The target was a YozE SAM-like domain-containing protein from Hymenobacter, possibly one domain of it. Its site was a mostly helical surface mixing aromatic and charged side chains.

Target sequence: MPQGALGDIAFTTYLYYREARKVEATPADFAAWLATLPASRRAHAESRGLASARAIPDFKRFLLEKRGHSLVDFLAARLSPSVLEFWQALPDEDE

Starting minibinder, 63 residues: STRLERRFRRVLREDYGMSPAEIDRLISQIKSDGSPISDFIEFLADFAPSKRIARKLRRILAQ

Computed backbone of the complex, before any changes:
Amino acid sequence: MPQGALGDIAFTTYLYYREARKVEATPADFAAWLATLPASRRAHAESRGLASARAIPDFKRFLLEKRGHSLVDFLAARLSPSVLEFWQALPDEDE
Amino acid sequence: STRLERRFRRVLREDYGMSPAEIDRLISQIKSDGSPISDFIEFLADFAPSKRIARKLRRILAQ
């Protein structure tokens, strides 16, 4: 693991989060996001509404990606190649 | 709150390997944005490097 890689990832994730907070969500964005959810989760998410969804990290990520701000591109622009390669190689489960 | 922030700092130091100076810088930036630290903790958990770290972050939020 490159020295300081996890700290670099944490800070760069914060920068991505900051960009996510600048995106204004529309009812059309909310409807499009709902369509990506399993049907079993869609009714509950819809009943909570757009205002509640704005706090949901999955929706924030959806908004950024829809606006052309993919997480992978954001990281590639800001992390060294070795740190980016390390991050992309991380498994879905603990070690 | 002070309790939530203290726990978050511990995860950043112990699991992310961040120095006190790096942690202070991150926390200061979050506070300057005016958003609750809890919102960022929830966001960070979705990008955690392991399920163990993700669970730790989410546990902070549950308390």

Binder helices 2 and 3 lay against target Phe11, Thr13, Tyr14 and Tyr17, with helix 3 also reaching target Pro57, Lys60 and Arg61. All structures and binding changes here were computed rather than measured, reflecting how a prediction rated each variant's interface. Replacements were always made on the current lead, initially the starting binder.

## Design 1

With p.Asp39Trp, p.Phe43Leu and p.Asp46Met in helix 3, predicted binding was greatly reduced. Binder Phe43 had nestled among target Thr13, Tyr16, Tyr17, Pro57 and Lys60. Leucine may have underfilled that space, but the complex could not be modelled reliably, and the other replacements could have contributed.

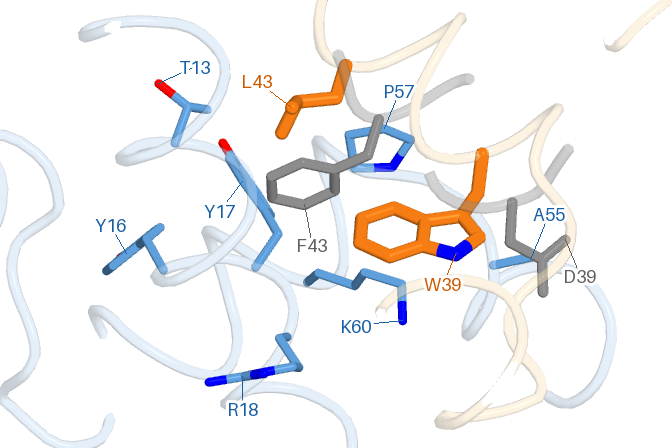
Binder p.Phe43Leu and p.Asp39Trp near target Tyr16, Tyr17 and Pro57, with old side chains gray, new ones orange and target residues blue. These views use one predicted model apiece and draw its polar contacts as dashes; the text follows the consensus of the predictions, so the two can differ.

## Design 2

Combining p.Leu26Phe, p.Phe40Leu and p.Phe43Ser scored below the current lead. Binder Phe26 added target Ala10, but Leu40 lost target Thr13 and Tyr17, while little Ser43 kept only Tyr17 and Pro57. Removing both rings from helix 3 probably outweighed the gains.

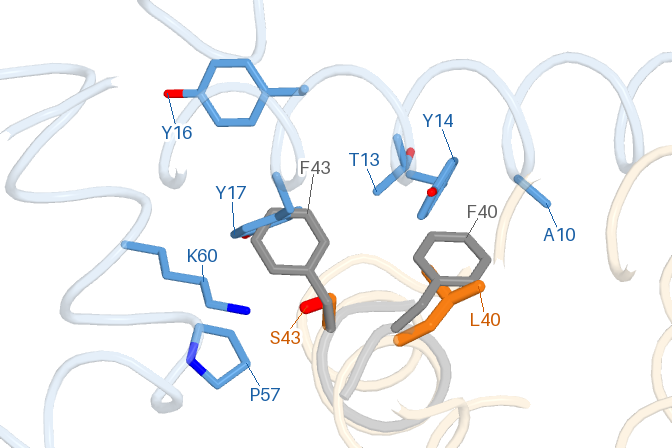
Binder p.Phe43Ser and p.Phe40Leu beside target Thr13, Tyr14 and Tyr17.

## Design 3

After p.Ser35Asp and p.Lys51Pro, predicted binding was essentially unchanged, and neither was kept. In the binder's loop, Asp35 preserved the hydrogen bond to target Tyr17 and added a salt bridge to Arg21. Pro51 still touched target Glu93. Helix 3 lost some packing against target Pro57 and Lys60, perhaps cancelling any benefit.

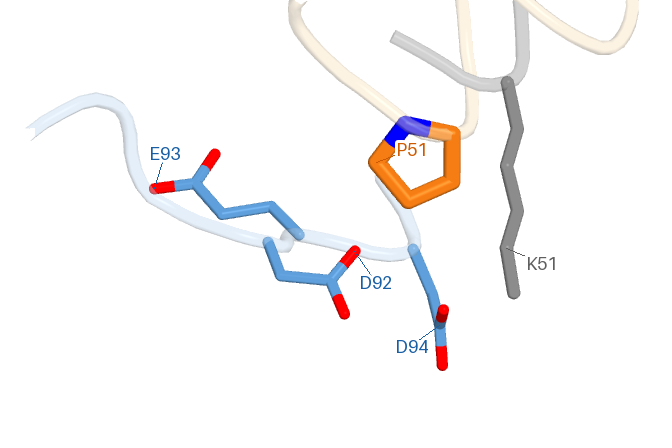
Binder p.Lys51Pro near target Asp92, Glu93 and Asp94.

## Design 4

The design carrying p.Phe43Leu, p.Phe47Gln and p.Lys51Arg was predicted to bind far more weakly. Binder Phe47 had rested against target Thr13, Arg61 and Leu71, one helical turn from Phe43. Replacing both rings plausibly removed too much nonpolar surface, though no dependable arrangement emerged to show it.

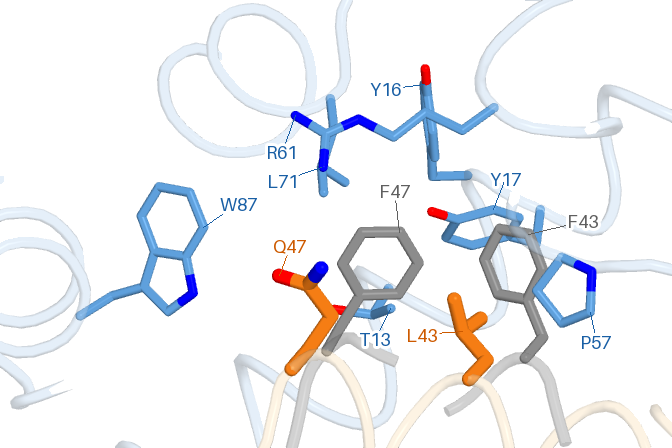
Binder p.Phe43Leu and p.Phe47Gln with target Tyr17, Arg61 and Leu71.

## Design 5

Predicted binding was sharply reduced by p.Leu26Glu, p.Phe43Ile and p.Arg55Leu, leaving the binder's placement uncertain. Its Leu26 had covered target Phe11 and Tyr14, whose ring faces would offer a carboxylate little compensation for shedding water. Isoleucine also lacked Phe43's broad face. Binder Arg55 had made no consistent target contact.

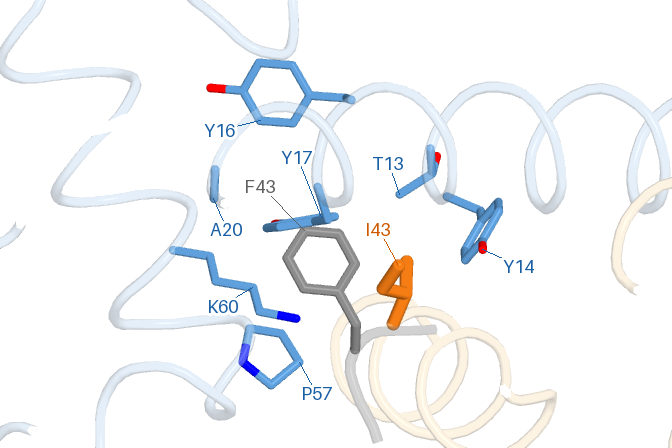
Binder p.Phe43Ile among target Tyr16, Tyr17 and Pro57.

## Design 6

Together, p.Asp33Lys and p.Phe40Asn scored far below the current lead, without a trustworthy complex. Binder Asp33 had hydrogen-bonded to target Tyr14 beside Arg18, which might repel a lysine. Small, polar asparagine was probably a poor substitute for Phe40 against the target's tyrosines.

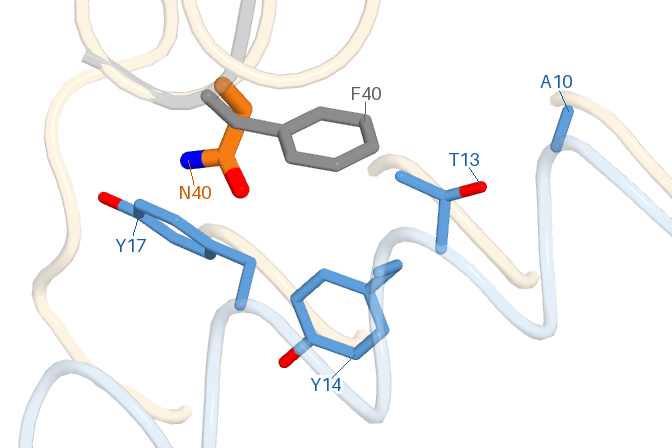
Binder p.Phe40Asn, superimposed on the earlier pose, with target Thr13, Tyr14 and Tyr17.

## Design 7

With p.Leu26Glu, p.Ile30Leu and p.Arg52Tyr, the design was predicted to bind much more weakly. Its new contacts could not be established. Binder Ile30 had touched target Tyr14, while Arg52 had no steady target partner. Charge at binder position 26 was again a suspect, though not an isolated one.

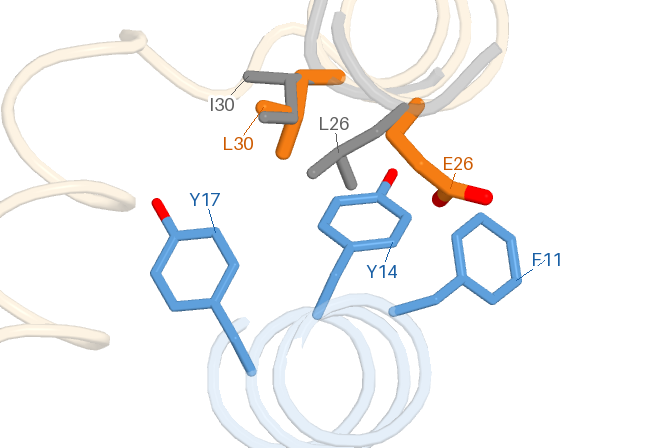
Binder p.Leu26Glu and p.Ile30Leu, overlaid on the earlier pose, beside target Phe11 and Tyr14.

## Design 8

The pair p.Gln29Met and p.Lys51Pro scored about level with the current lead and was not retained. Binder Met29 preserved packing against target Phe11 and Tyr14, plus the hydrogen bond to Tyr14, a backbone interaction that did not require glutamine. Pro51 touched target Asp92 instead of Glu93.

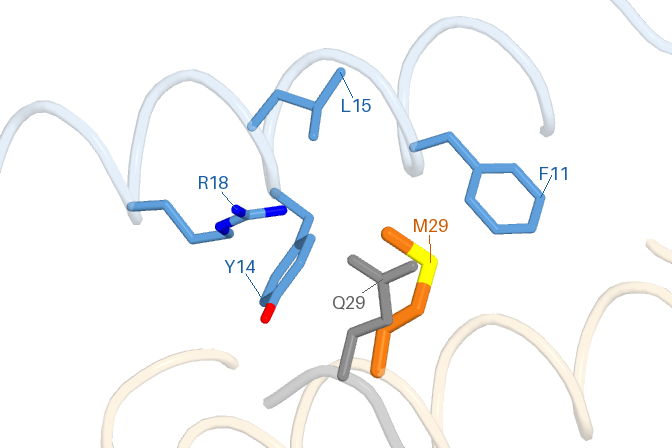
Binder p.Gln29Met near target Phe11, Tyr14 and Arg18.

## Design 9

Introducing p.Ile30Glu, p.Leu44Ile and p.Phe47His greatly reduced predicted binding, and no convincing complex resulted. Binder positions 30 and 47 became more polar where they had met target Tyr14 and Leu71, respectively, possibly weakening hydrophobic packing. Isoleucine also changed the branching where Leu44 had touched target Thr13.

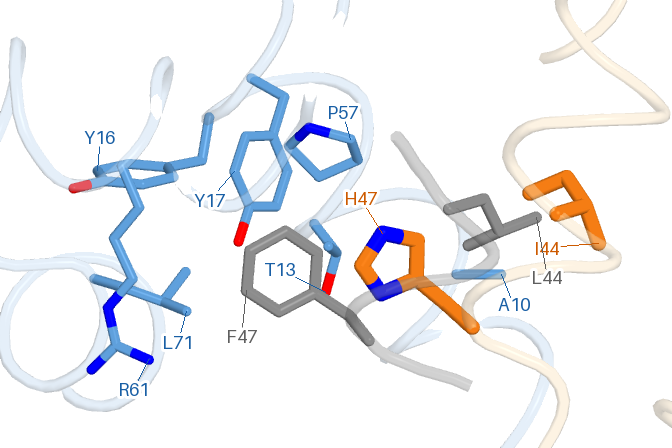
Binder p.Phe47His and p.Leu44Ile with target Thr13, Arg61 and Leu71.

## Design 10

A design with p.Asp33Gln and p.Phe43Val was predicted to bind more weakly. Binder Gln33 hydrogen-bonded to target Arg18 instead of Tyr14, and Val43 no longer reached target Tyr16, Pro57 or Lys60. The binder shifted, losing contacts with target Gly7, which suggested that the original side chains had helped position it.

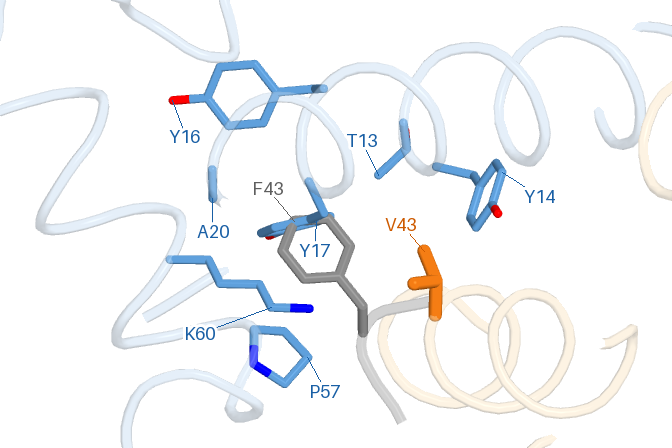
Binder p.Phe43Val beside target Thr13, Tyr17 and Pro57.

## Design 11

Predicted binding was heavily reduced with p.Phe43Leu, p.Leu44Ile and p.Phe47Glu. All three original residues had touched target Thr13. The new geometry was unresolved, but any attraction between Glu47 and target Arg61 apparently could not make up for altering this hydrophobic face.

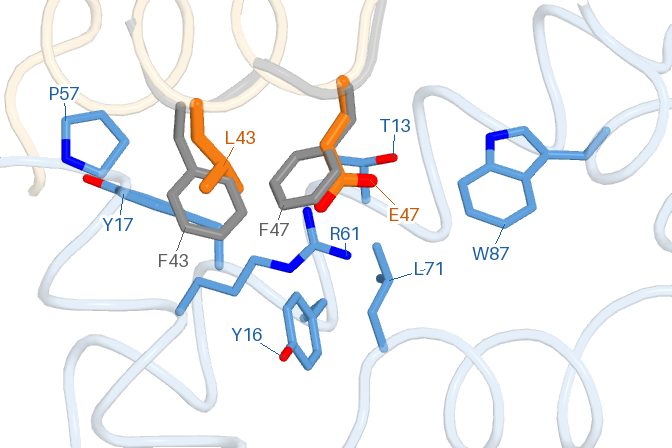
Binder p.Phe43Leu and p.Phe47Glu, placed on the earlier pose, near target Thr13, Tyr17 and Arg61.

## Design 12

With p.Phe40Ile and p.Lys51Arg, predicted binding was improved, and this became the current lead. Binder Ile40 kept target Tyr14 and Tyr17 but lost Thr13, while Arg51 gave up target Glu93 and only grazed Asp92 and Asp94. Those contacts hardly explained the gain. New packing nearby may have helped: binder Ser35 and Asp39 against target Tyr17, and Leu44 against target Ala10.

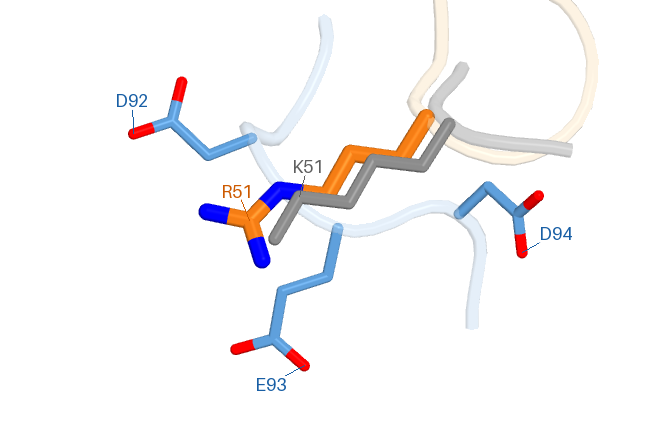
Binder p.Lys51Arg alongside target Asp92, Glu93 and Asp94.

## Design 13

The combination of p.Ile30Phe, p.Glu42Arg and p.Phe43Tyr scored far below the current lead and could not be placed with confidence. Binder Glu42 and Phe43 had both touched target Pro57. Charge reversal there, an extra hydroxyl in Phe43's niche, or Phe30 crowding target Tyr14 could each have been responsible.

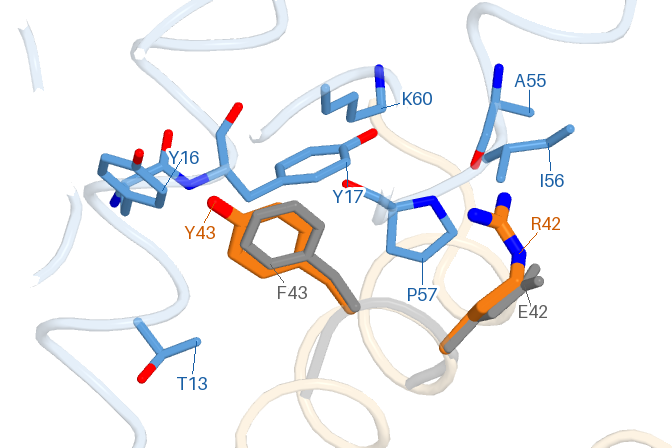
Binder p.Phe43Tyr and p.Glu42Arg, overlaid on the earlier pose, with target Tyr17, Pro57 and Lys60.

## Design 14

Carrying p.Gln29Ala, p.Asp46His and p.Arg51Lys, this design was predicted to bind far more tightly and became the current lead. Binder Ala29 lost target Phe11 and Arg18 but retained its packing and backbone hydrogen bond with Tyr14. His46 kept target Pro57 and added packing and a hydrogen bond with Asp58, while the restored Lys51 touched target Asp92. Exchanging an acid for a hydrogen-bond donor near Asp58 was a plausible benefit, though never tested alone.

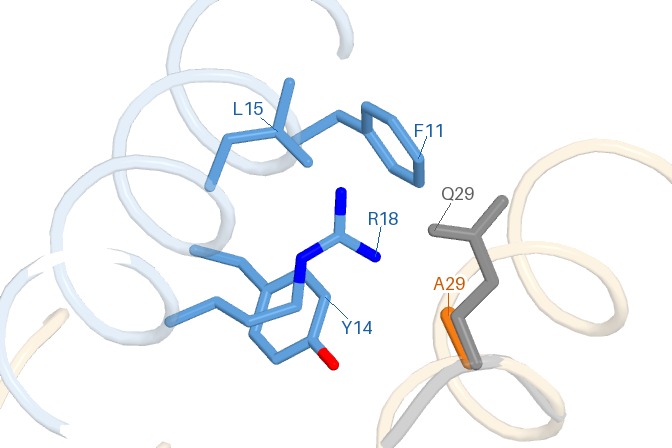
Binder p.Gln29Ala beside target Phe11, Tyr14 and Arg18.

## Design 15

After p.Arg25Leu and p.Leu26Glu, predicted binding was greatly reduced. Both helix 2 residues had leaned against target Phe11. As in the earlier Glu26 designs, no reliable complex emerged, consistent with this aromatic patch disfavoring an acid.

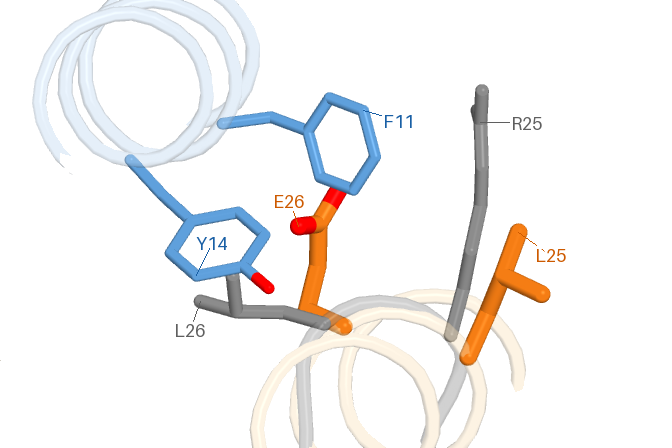
Binder p.Leu26Glu and p.Arg25Leu, superimposed on the earlier pose, near target Phe11 and Tyr14.

## Design 16

The replacements p.Ala29Phe, p.Ile40Met and p.Leu44Phe scored far below the current lead. Binder Phe29 reached target Phe11 but lost the backbone hydrogen bond to Tyr14. Met40 lost target Tyr17, and Phe44 lost target Thr13. Extra hydrophobic bulk seemingly could not substitute for fit.

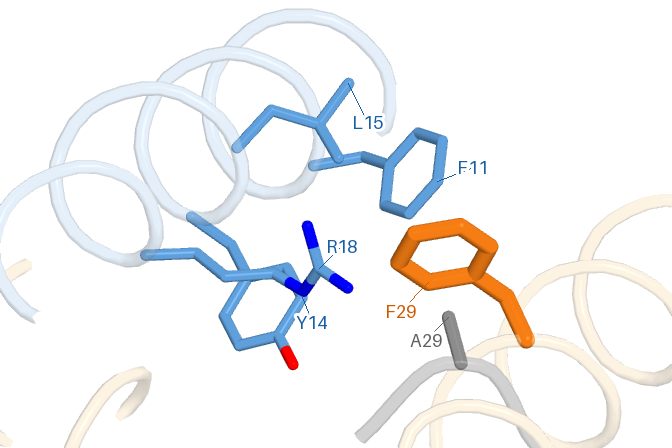
Binder p.Ala29Phe with target Phe11, Tyr14 and Arg18.

## Design 17

Predicted binding was improved by p.Ile40Phe, p.His46Lys and p.Phe47Tyr, and all were kept. Binder Phe40 regained target Thr13. Lys46 formed a salt bridge with target Asp58, and Tyr47 hydrogen-bonded to the same acid while staying against target Arg61 and Leu71. Binder Asp39 also gained a hydrogen bond to target Tyr17 and a salt bridge to Lys60. Better polar pairing probably helped, although no single replacement could be credited.

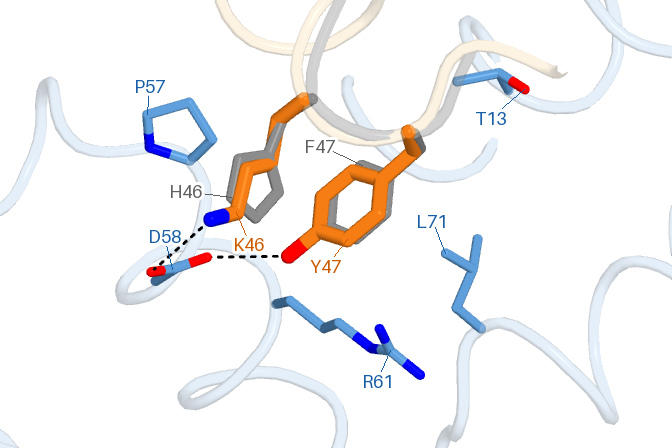
Binder p.Phe47Tyr and p.His46Lys near target Asp58, Arg61 and Leu71.

## What the predictions favored

Design 17 was the overall best, predicted to bind far more tightly than the start, with a confidently modelled interface. Positions 40 and 51 had reverted, leaving p.Gln29Ala, p.Asp46Lys and p.Phe47Tyr.

Final sequence: STRLERRFRRVLREDYGMSPAEIDRLISAIKSDGSPISDFIEFLAKYAPSKRIARKLRRILAQ

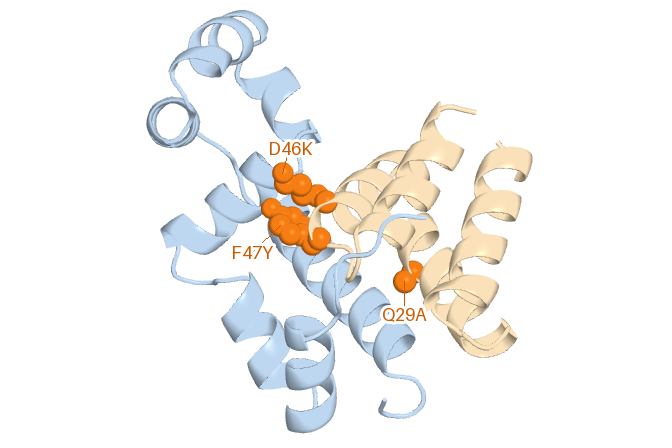
The whole final complex, with the target pale blue, the binder pale orange and side chains differing from the start as orange spheres.

Because replacements always came in groups, preferences at single positions remained inferences. The predictions favored a hydrophobic face on binder helix 3: phenylalanine at 43 between target Tyr17 and Pro57, phenylalanine or tyrosine at 47, leucine at 44, and phenylalanine or isoleucine at 40, spanning target Tyr14 and Tyr17. On helix 2, they favored Leu26 and Ile30 against the target's aromatic patch, with alanine sufficient at 29.

Around that core, they favored binder Asp33 and Ser35 hydrogen-bonding to target Tyr14 and Tyr17, and histidine or lysine at 46 facing target Asp58. They argued against replacing binder Phe43, even with tyrosine, putting acids at 26, 30 or 47, using smaller polar residues at 40 or 47, and adding bulky rings at both 29 and 44.